# Editing a nanobody against mRNA interferase RelE/StbE

The target is the mRNA interferase RelE/StbE from Pseudomonadota.

Target sequence: MKTYELKFRKNALKEWNRLDATVRRQLSRKLMERLVEPRVESARLSDMPGCYKIKLVASGYRLIYQVIDGELVVLVIAIGKREADAAYRKAHIRLK

Starting nanobody, numbered sequentially along the chain: EVQLVESGGGLVQAGGSLRLSCVASGILVEDHIMAWYRQPPGNERDWVATIIDDGTAYADSVKGRFTVSRDNAKNTLYLQMNSLEPEDTATYYCWDFNNEIWGQGTLVTVSS

Predicted structure:
């Protein structure tokens, strides 16, 4: 079983740095699980190939990452609240 | 100013063990995503291990042999390296993801 290296796009890192500690810890736990098994079918984003989401139901945060198999990398693209699909829109812009 | 200072490198025989330290100032290591990377002679830097809060992840080449940890009271990140092999020879770097800051590195040489 291959473990993926974690990387952040610069904008996503800024969003991570602004998270409060509770949200950050919750995202961290899920993110570490994804480094071992990054391709979670139920979390796949159909219109963004190779991208998946982590969602926190209580806080409404979403984290979008891209899986790069050739380099064994999980690249965090965007983090945002569920309202108006902020993370999704950010990821779409950043991947273009 | 954020600074990361690695230490604990040296010459060790194959099969041996070393513990590397990364002492941080200007940040709390417990609040940041921290990692170890290594650069073998003449090669690019390779990821070794990452620690976020309670979670750790390891490159396949070191899994089961290396352990990343931290001591929050000393604001220090550790890399315990066991069952060392000549292929582990490299300069080892501490990395703070949040600020994108590298330490200066500490050289580990594993002889056969």
């Amino acid at each position: 079983m291959k473990t993926y290296e974690l990387k952040f796009r610069k904008n996503a890192l800024k969003e991570w740095n602004r998270l409060d500690a509770t949200v950050r810890r919750q995202l961290s736990r899920k993110l570490m699980e994804r480094l071992v098994e990054p391709r979670v079918e139920s979390a796949r984003l159909s219109d963004m190939p190779g991208c998946y989401k982590i969602k926190l139901v209580a806080s409404g945060y979403r984290l979008i990452y891209q899986v790069i198999d050739g380099e064994l990398v999980v690249l965090v693209i965007a983090i945002g609240k569920r309202e108006a699909d902020a993370a999704y829109r950010k990821a779409h812009i950043r991947l273009k | 100013e954020v600074q990361l200072v690695e230490s604990g490198g040296g010459l060790v025989q194959a099969g041996g063990s070393l513990r590397l330290s990364c002492v941080a100032s200007g940040i709390l290591v417990e609040d940041h995503i921290m990692a170890w990377y290594r650069q073998p002679p003449g090669n690019e830097r390779d990821w070794v291990a990452t620690i976020i809060d309670d979670g750790t992840a390891y490159a396949d080449s070191v899994k089961g042999r290396f352990t990343v940890s931290r001591d929050n009271a000393k604001n220090t990140l550790y890399l315990q390296m066991n069952s060392l092999e000549p292929e582990d020879t490299a300069t080892y770097y501490c990395w703070d993801f949040n600020n994108e800051i590298w330490g200066q590195g500490t050289l580990v040489t594993v002889s056969s």

The structures and binding effects described here, however plausible, are computed predictions rather than measurements.

## Step 1: Thr50Trp

What does Thr50Trp do to the nanobody's binding?

Result: It greatly impairs predicted binding. Thr50, in CDR2, only grazes target Met32, and with tryptophan there, no reliable complex emerges. The large ring may simply not fit. The starting design remains the reference, the best so far, on which each step builds.

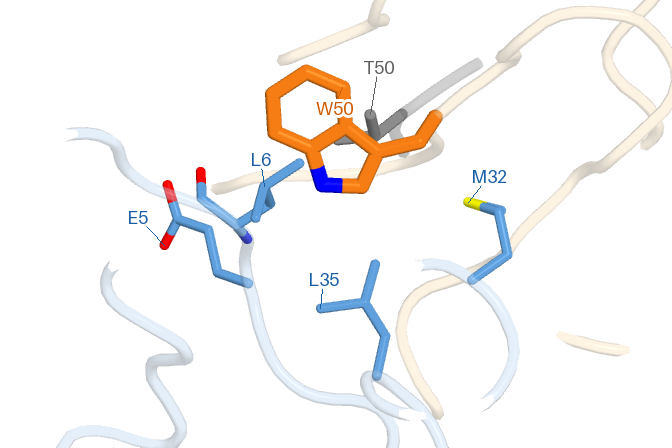
Thr50Trp, with the old side chain gray, the new one orange, and target Glu5, Leu6, Met32 and Leu35 blue. Here and below, any dashes link polar atoms that lie close in one sampled model; the discussion ignores those that don't recur across predictions.

## Step 2: Ile33Arg/Thr56Arg/Phe97Lys

If I introduce Ile33Arg/Thr56Arg/Phe97Lys, does binding go down?

Result: Yes, predicted binding drops sharply. In the reference, Ile33 (CDR1) rests on target Phe8 and Trp16, Phe97 (CDR3) on target Leu6 and Phe8, and Thr56 (CDR2) brushes target Met32. The variant cannot be placed with confidence. Three positive charges probably suit these hydrophobic partners poorly.

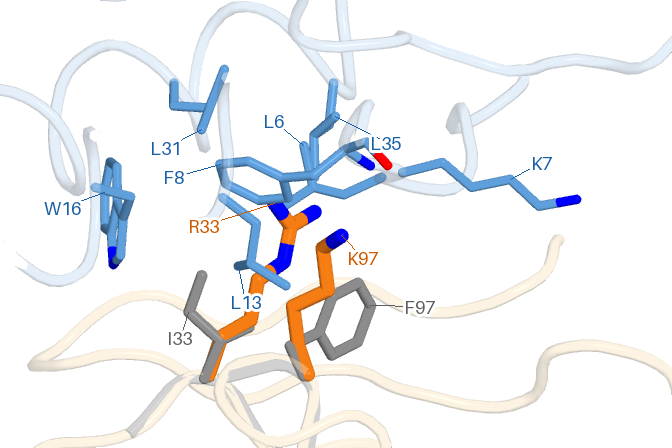
Ile33Arg and Phe97Lys, overlaid on the reference pose, near target Leu6, Phe8 and Trp16.

## Step 3: Asp31Gln/Asn98Arg/Glu100Tyr

Does Asp31Gln/Asn98Arg/Glu100Tyr make the nanobody less effective at binding?

Result: Yes, it is predicted to be far less effective. In CDR3, Arg98 lies against target Asn17 without the hydrogen bonds Asn98 makes, while Tyr100 keeps target Leu13 and adds Lys10. Position 31, in CDR1, loses a faint contact with target Arg24. The missing hydrogen bonds may outweigh the added packing.

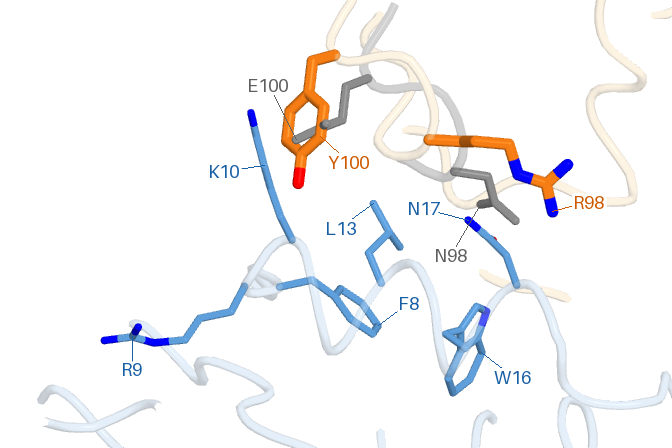
Asn98Arg and Glu100Tyr beside target Lys10, Leu13 and Asn17.

## Step 4: Asp53Arg

Would Asp53Arg strengthen the nanobody's grip?

Result: No, the modelled grip weakens. Asp53, in CDR2, meets target Arg25 and hydrogen-bonds to target Ser28. Arginine loses that bond and brings its positive charge close to Arg25, suggesting repulsion.

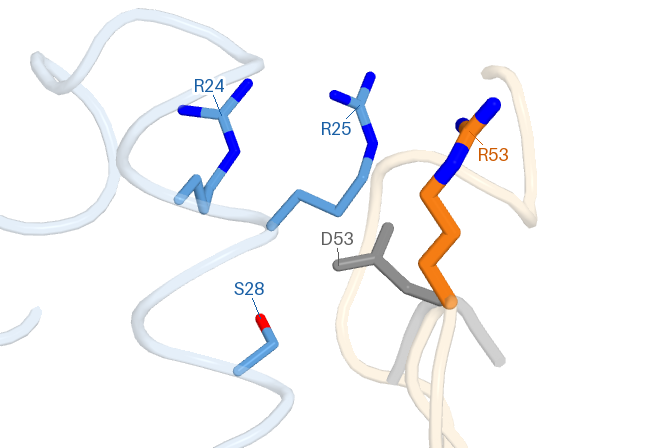
Asp53Arg with target Arg24, Arg25 and Ser28.

## Step 5: Glu100Arg

How does Glu100Arg affect binding?

Result: It impairs predicted binding. Glu100 sits against target Leu13, whereas arginine only skims target Lys10 and Leu13, perhaps because the lysine repels it. The nanobody's Trp47 and Phe97 also lose contact with target Thr3 and Phe8, respectively.

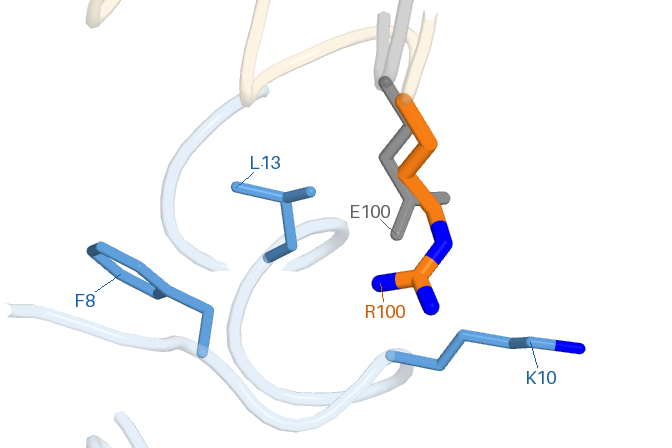
Glu100Arg near target Phe8, Lys10 and Leu13.

## Step 6: Asn98Gln

If I introduce Asn98Gln, does binding fall?

Result: No, predicted binding rises. Gln98 keeps the backbone hydrogen bond to target Asn17 and trades the side-chain bond for packing against target Trp16 and Asn17. Its extra methylene plausibly supplies the reach, although nanobody Asp53 and Asp60 lose hydrogen bonds. This variant becomes the reference.

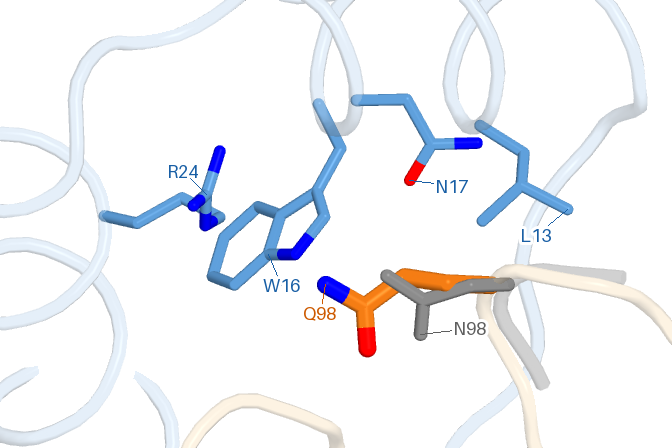
Asn98Gln beside target Trp16 and Asn17.

## Step 7: Gln98Thr

Does Gln98Thr render the nanobody less effective?

Result: Yes, it is expected to bind less well. Threonine loses the packing against target Trp16 and the hydrogen bond to target Asn17, leaving only glancing contacts. Its short, branched side chain probably cannot span the gap.

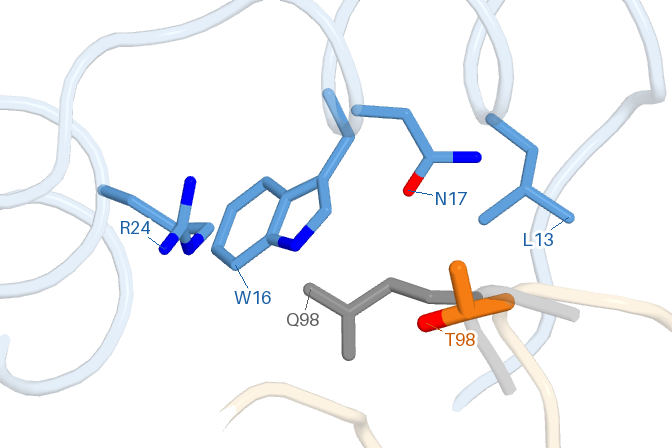
Gln98Thr with target Leu13, Trp16 and Asn17.

## Step 8: Ile52Tyr/Gly55Ala/Phe97Gln

Would Ile52Tyr/Gly55Ala/Phe97Gln tighten the grip?

Result: Yes, it strengthens predicted binding. In CDR2, Ile52 covers target Ser28 and Met32, and tyrosine extends along that helix to Arg25 and Arg29. Ala55 settles onto Met32, which glycine hardly reaches, while Gln97 still meets target Leu6 and Phe8. Nanobody Thr50 and Ala57 gain packing against target Met32 and Leu35, respectively. Fuller coverage of the helix may explain the gain, though no edit is tested alone. All three enter the reference.

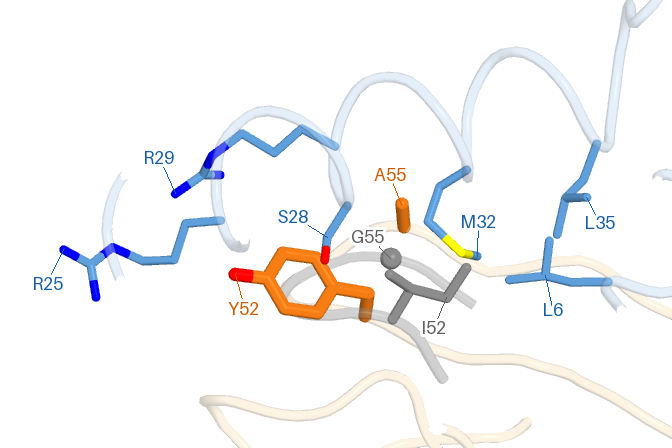
Ile52Tyr and Gly55Ala with target Arg25, Ser28, Arg29 and Met32.

## Step 9: Ile33Leu/Tyr52Phe/Asp53Asn

What does Ile33Leu/Tyr52Phe/Asp53Asn do to binding?

Result: It severely impairs modelled binding. The reference's Asp53 forms a salt bridge with target Arg29, which neutral asparagine cannot make. The nanobody shifts, taking Phe52 to target Phe8, Leu13 and Trp16, while position 33 exchanges target Leu6, Trp16 and Ser28 for Phe8. Even conservative edits can together rearrange an interface.

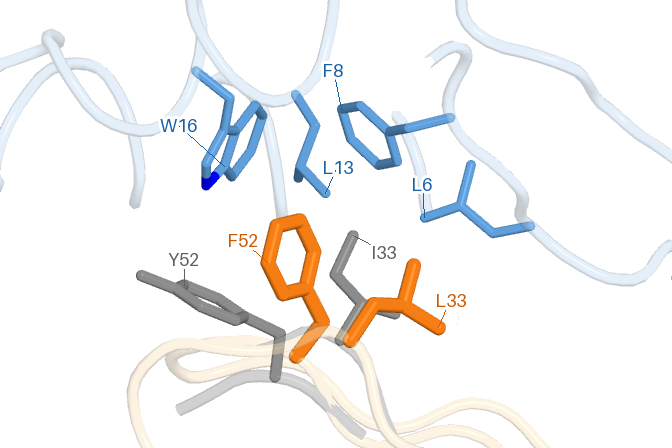
Tyr52Phe and Ile33Leu near target Leu6, Phe8, Leu13 and Trp16, with the old nanobody overlaid on the new pose.

## Step 10: Ile33Val/Thr50Asn/Asp53His

If I make Ile33Val/Thr50Asn/Asp53His, does binding decline?

Result: Yes, predicted binding falls steeply. No dependable pose remains to show why. Valine shortens a side chain facing target Leu6 and Trp16, asparagine adds polarity beside target Met32 and Leu35, and histidine removes the negative charge facing target Arg29. Any of these could contribute.

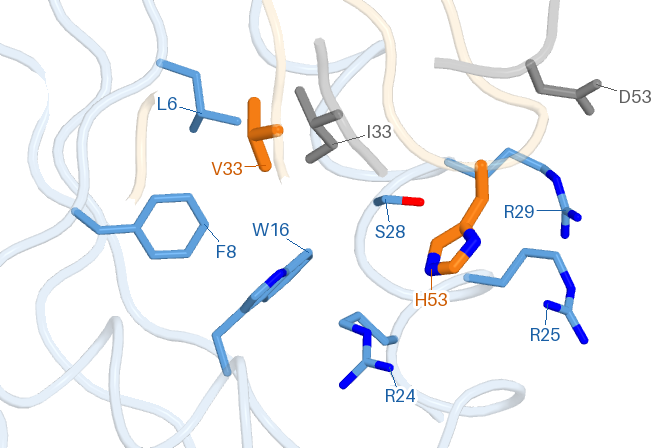
Ile33Val and Asp53His with target Leu6, Trp16, Arg25 and Arg29.

## Step 11: Thr50Asp/Asp53Ser/Tyr58Lys

Does Thr50Asp/Asp53Ser/Tyr58Lys leave the nanobody less able to bind?

Result: Yes, much less able, as computed. In the reference, these CDR2 positions supply packing against target Met32 and Leu35, the bridge to target Arg29 and a backbone hydrogen bond to target Thr3. The variant's placement is uncertain, but burying Asp50 against hydrophobic residues is a plausible cost.

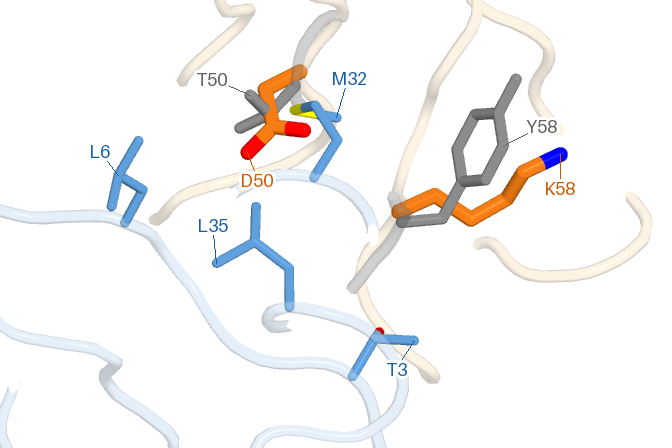
Thr50Asp and Tyr58Lys, overlaid on the reference pose, near target Thr3, Met32 and Leu35.

## Step 12: Tyr52Phe/Thr56Ser/Ala57Leu

Would Tyr52Phe/Thr56Ser/Ala57Leu give a firmer hold?

Result: No, the predicted hold is far weaker. Phe52, lacking tyrosine's hydroxyl, loses target Arg29, and Ser56 makes no lasting contact. Leu57 keeps target Leu35 and adds Thr3 and Met32. The missing hydroxyl or crowding by leucine could be responsible.

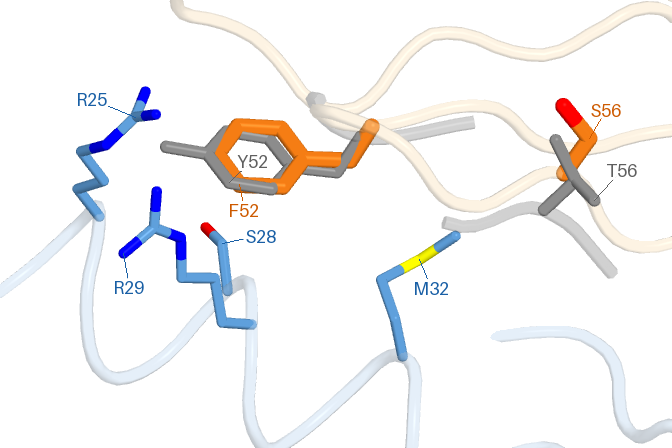
Tyr52Phe and Thr56Ser beside target Arg25, Ser28, Arg29 and Met32.

## Step 13: Ile33Arg/Tyr52Leu/Gln98Asn

What effect does Ile33Arg/Tyr52Leu/Gln98Asn have on binding?

Result: It greatly reduces predicted binding. With no trustworthy pose, the reasons are inferred: Arg33 brings charge toward target Leu6 and Trp16, Leu52 lacks the ring that covers the target helix, and Asn98 reverses step 6.

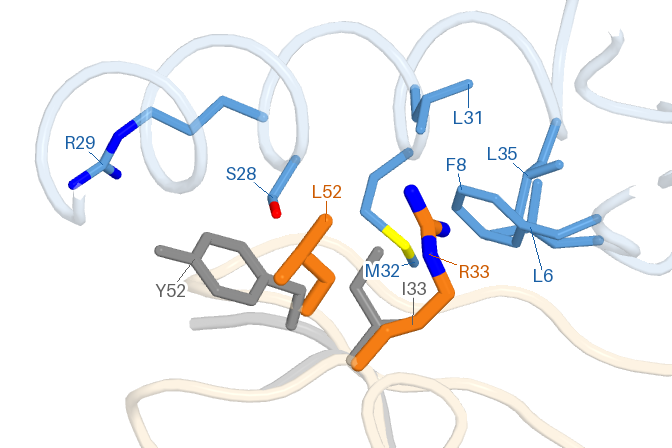
Tyr52Leu and Ile33Arg, overlaid on the reference pose, near target Leu6, Ser28, Arg29 and Met32.

## Step 14: Ala55Val/Ala57His/Tyr58Asn

If I introduce Ala55Val/Ala57His/Tyr58Asn, does binding go down?

Result: Yes, computed binding drops a long way. Val55 and His57 touch more of the target helix than the alanines do, but the nanobody shifts. Its Thr50 leaves target Met32, and position 58 loses the hydrogen bond to target Thr3. The added bulk may displace CDR2.

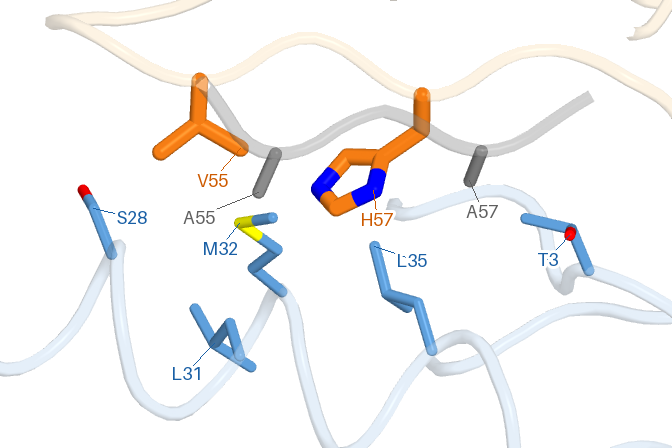
Ala57His and Ala55Val with target Ser28, Met32 and Leu35.

## Step 15: Ile33Val/Asp53Ser/Tyr58Phe

Does Ile33Val/Asp53Ser/Tyr58Phe make binding less effective?

Result: Yes, far less effective in the prediction. Val33 keeps target Trp16 but loses Leu6 and Ser28. Ser53 rests on target Arg25 with no salt bridge, and Phe58 scarcely meets target Thr3. Nanobody Tyr52 also slips off target Arg29 and Met32, suggesting that the disturbance spreads.

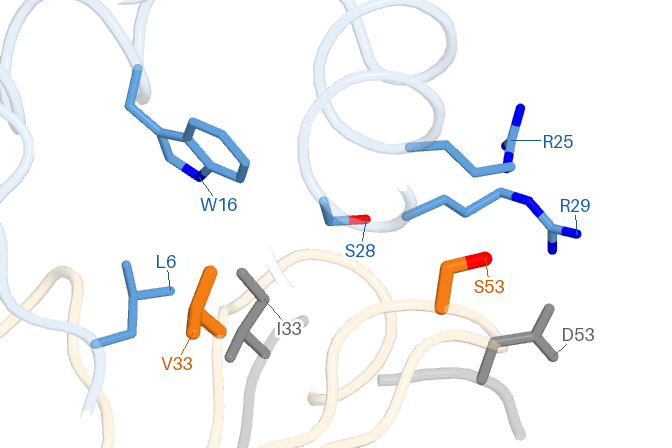
Ile33Val and Asp53Ser near target Leu6, Trp16, Arg25 and Arg29.

## Step 16: Asp53Tyr

Would Asp53Tyr strengthen the grip?

Result: No, the modelled grip weakens greatly. Tyrosine trades the salt bridge with target Arg29 for packing against target Arg25, and the nanobody's Tyr52 loses both arginines. A small acidic residue seems to suit this basic patch better than a second ring.

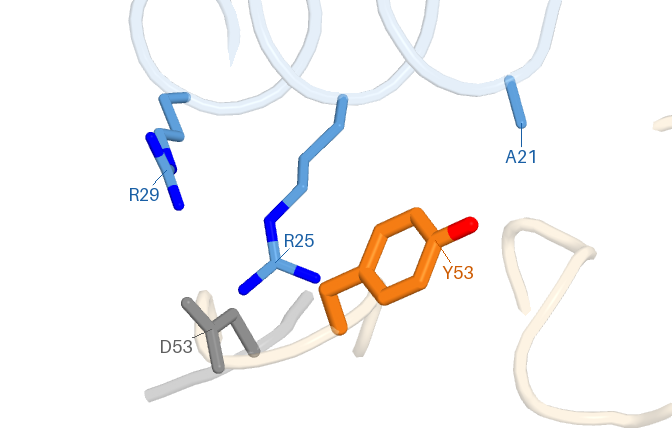
Asp53Tyr beside target Ala21, Arg25 and Arg29.

## Step 17: Leu28Thr/Val29Ile/Tyr58Leu

What does Leu28Thr/Val29Ile/Tyr58Leu do to binding?

Result: It enhances predicted binding. Nanobody positions 28 and 29, in CDR1, make no stable target contact before or after, and Leu58 loses the backbone hydrogen bond to target Thr3. Framework Asp60 gains packing against target Lys2 and a hydrogen bond to Thr3's backbone, while nanobody Asp53 loses its salt bridge. These mixed changes do not clearly explain the gain. The variant becomes the reference.

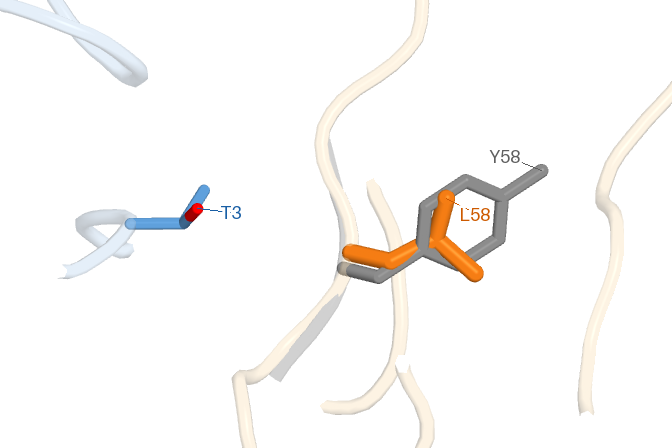
Tyr58Leu beside target Thr3.

## The resulting design

The best design overall carries Leu28Thr/Val29Ile/Ile52Tyr/Gly55Ala/Tyr58Leu/Phe97Gln/Asn98Gln. It is predicted to bind far better than the start, through a confidently modelled interface.

Final sequence: EVQLVESGGGLVQAGGSLRLSCVASGITIEDHIMAWYRQPPGNERDWVATIYDDATALADSVKGRFTVSRDNAKNTLYLQMNSLEPEDTATYYCWDQQNEIWGQGTLVTVSS

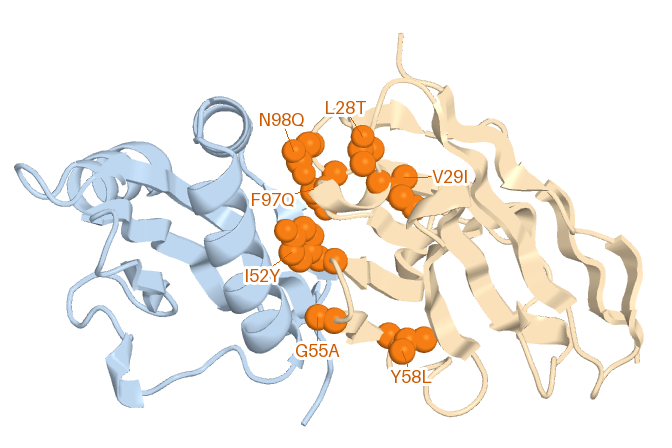
The final complex, with the target pale blue, the nanobody pale orange and side chains that differ from the start as orange spheres.

## What this target wants from a binder

The predictions favor a CDR2 that covers the target helix from Arg25 to Leu35, using tyrosine at 52 and compact residues around it: Thr50, Ala55 and Ala57. Aspartate fares best at 53, although its salt bridge is absent from the final design.

They also favor hydrophobic Ile33 against target Leu6 and Trp16, Gln98 reaching target Trp16 and Asn17, and Glu100 against target Leu13. Position 97 can meet target Phe8 without being aromatic. Framework Tyr37, Trp47, Asp60 and Lys63, never edited, hold target Lys2 through Glu5 by packing and hydrogen bonds.

Single edits argue against tryptophan at nanobody position 50, arginine or tyrosine at 53, threonine at 98 and arginine at 100. Combined edits warn, less specifically, against charge at 33 or 50, bulk at 55 and 57, and replacing Tyr52.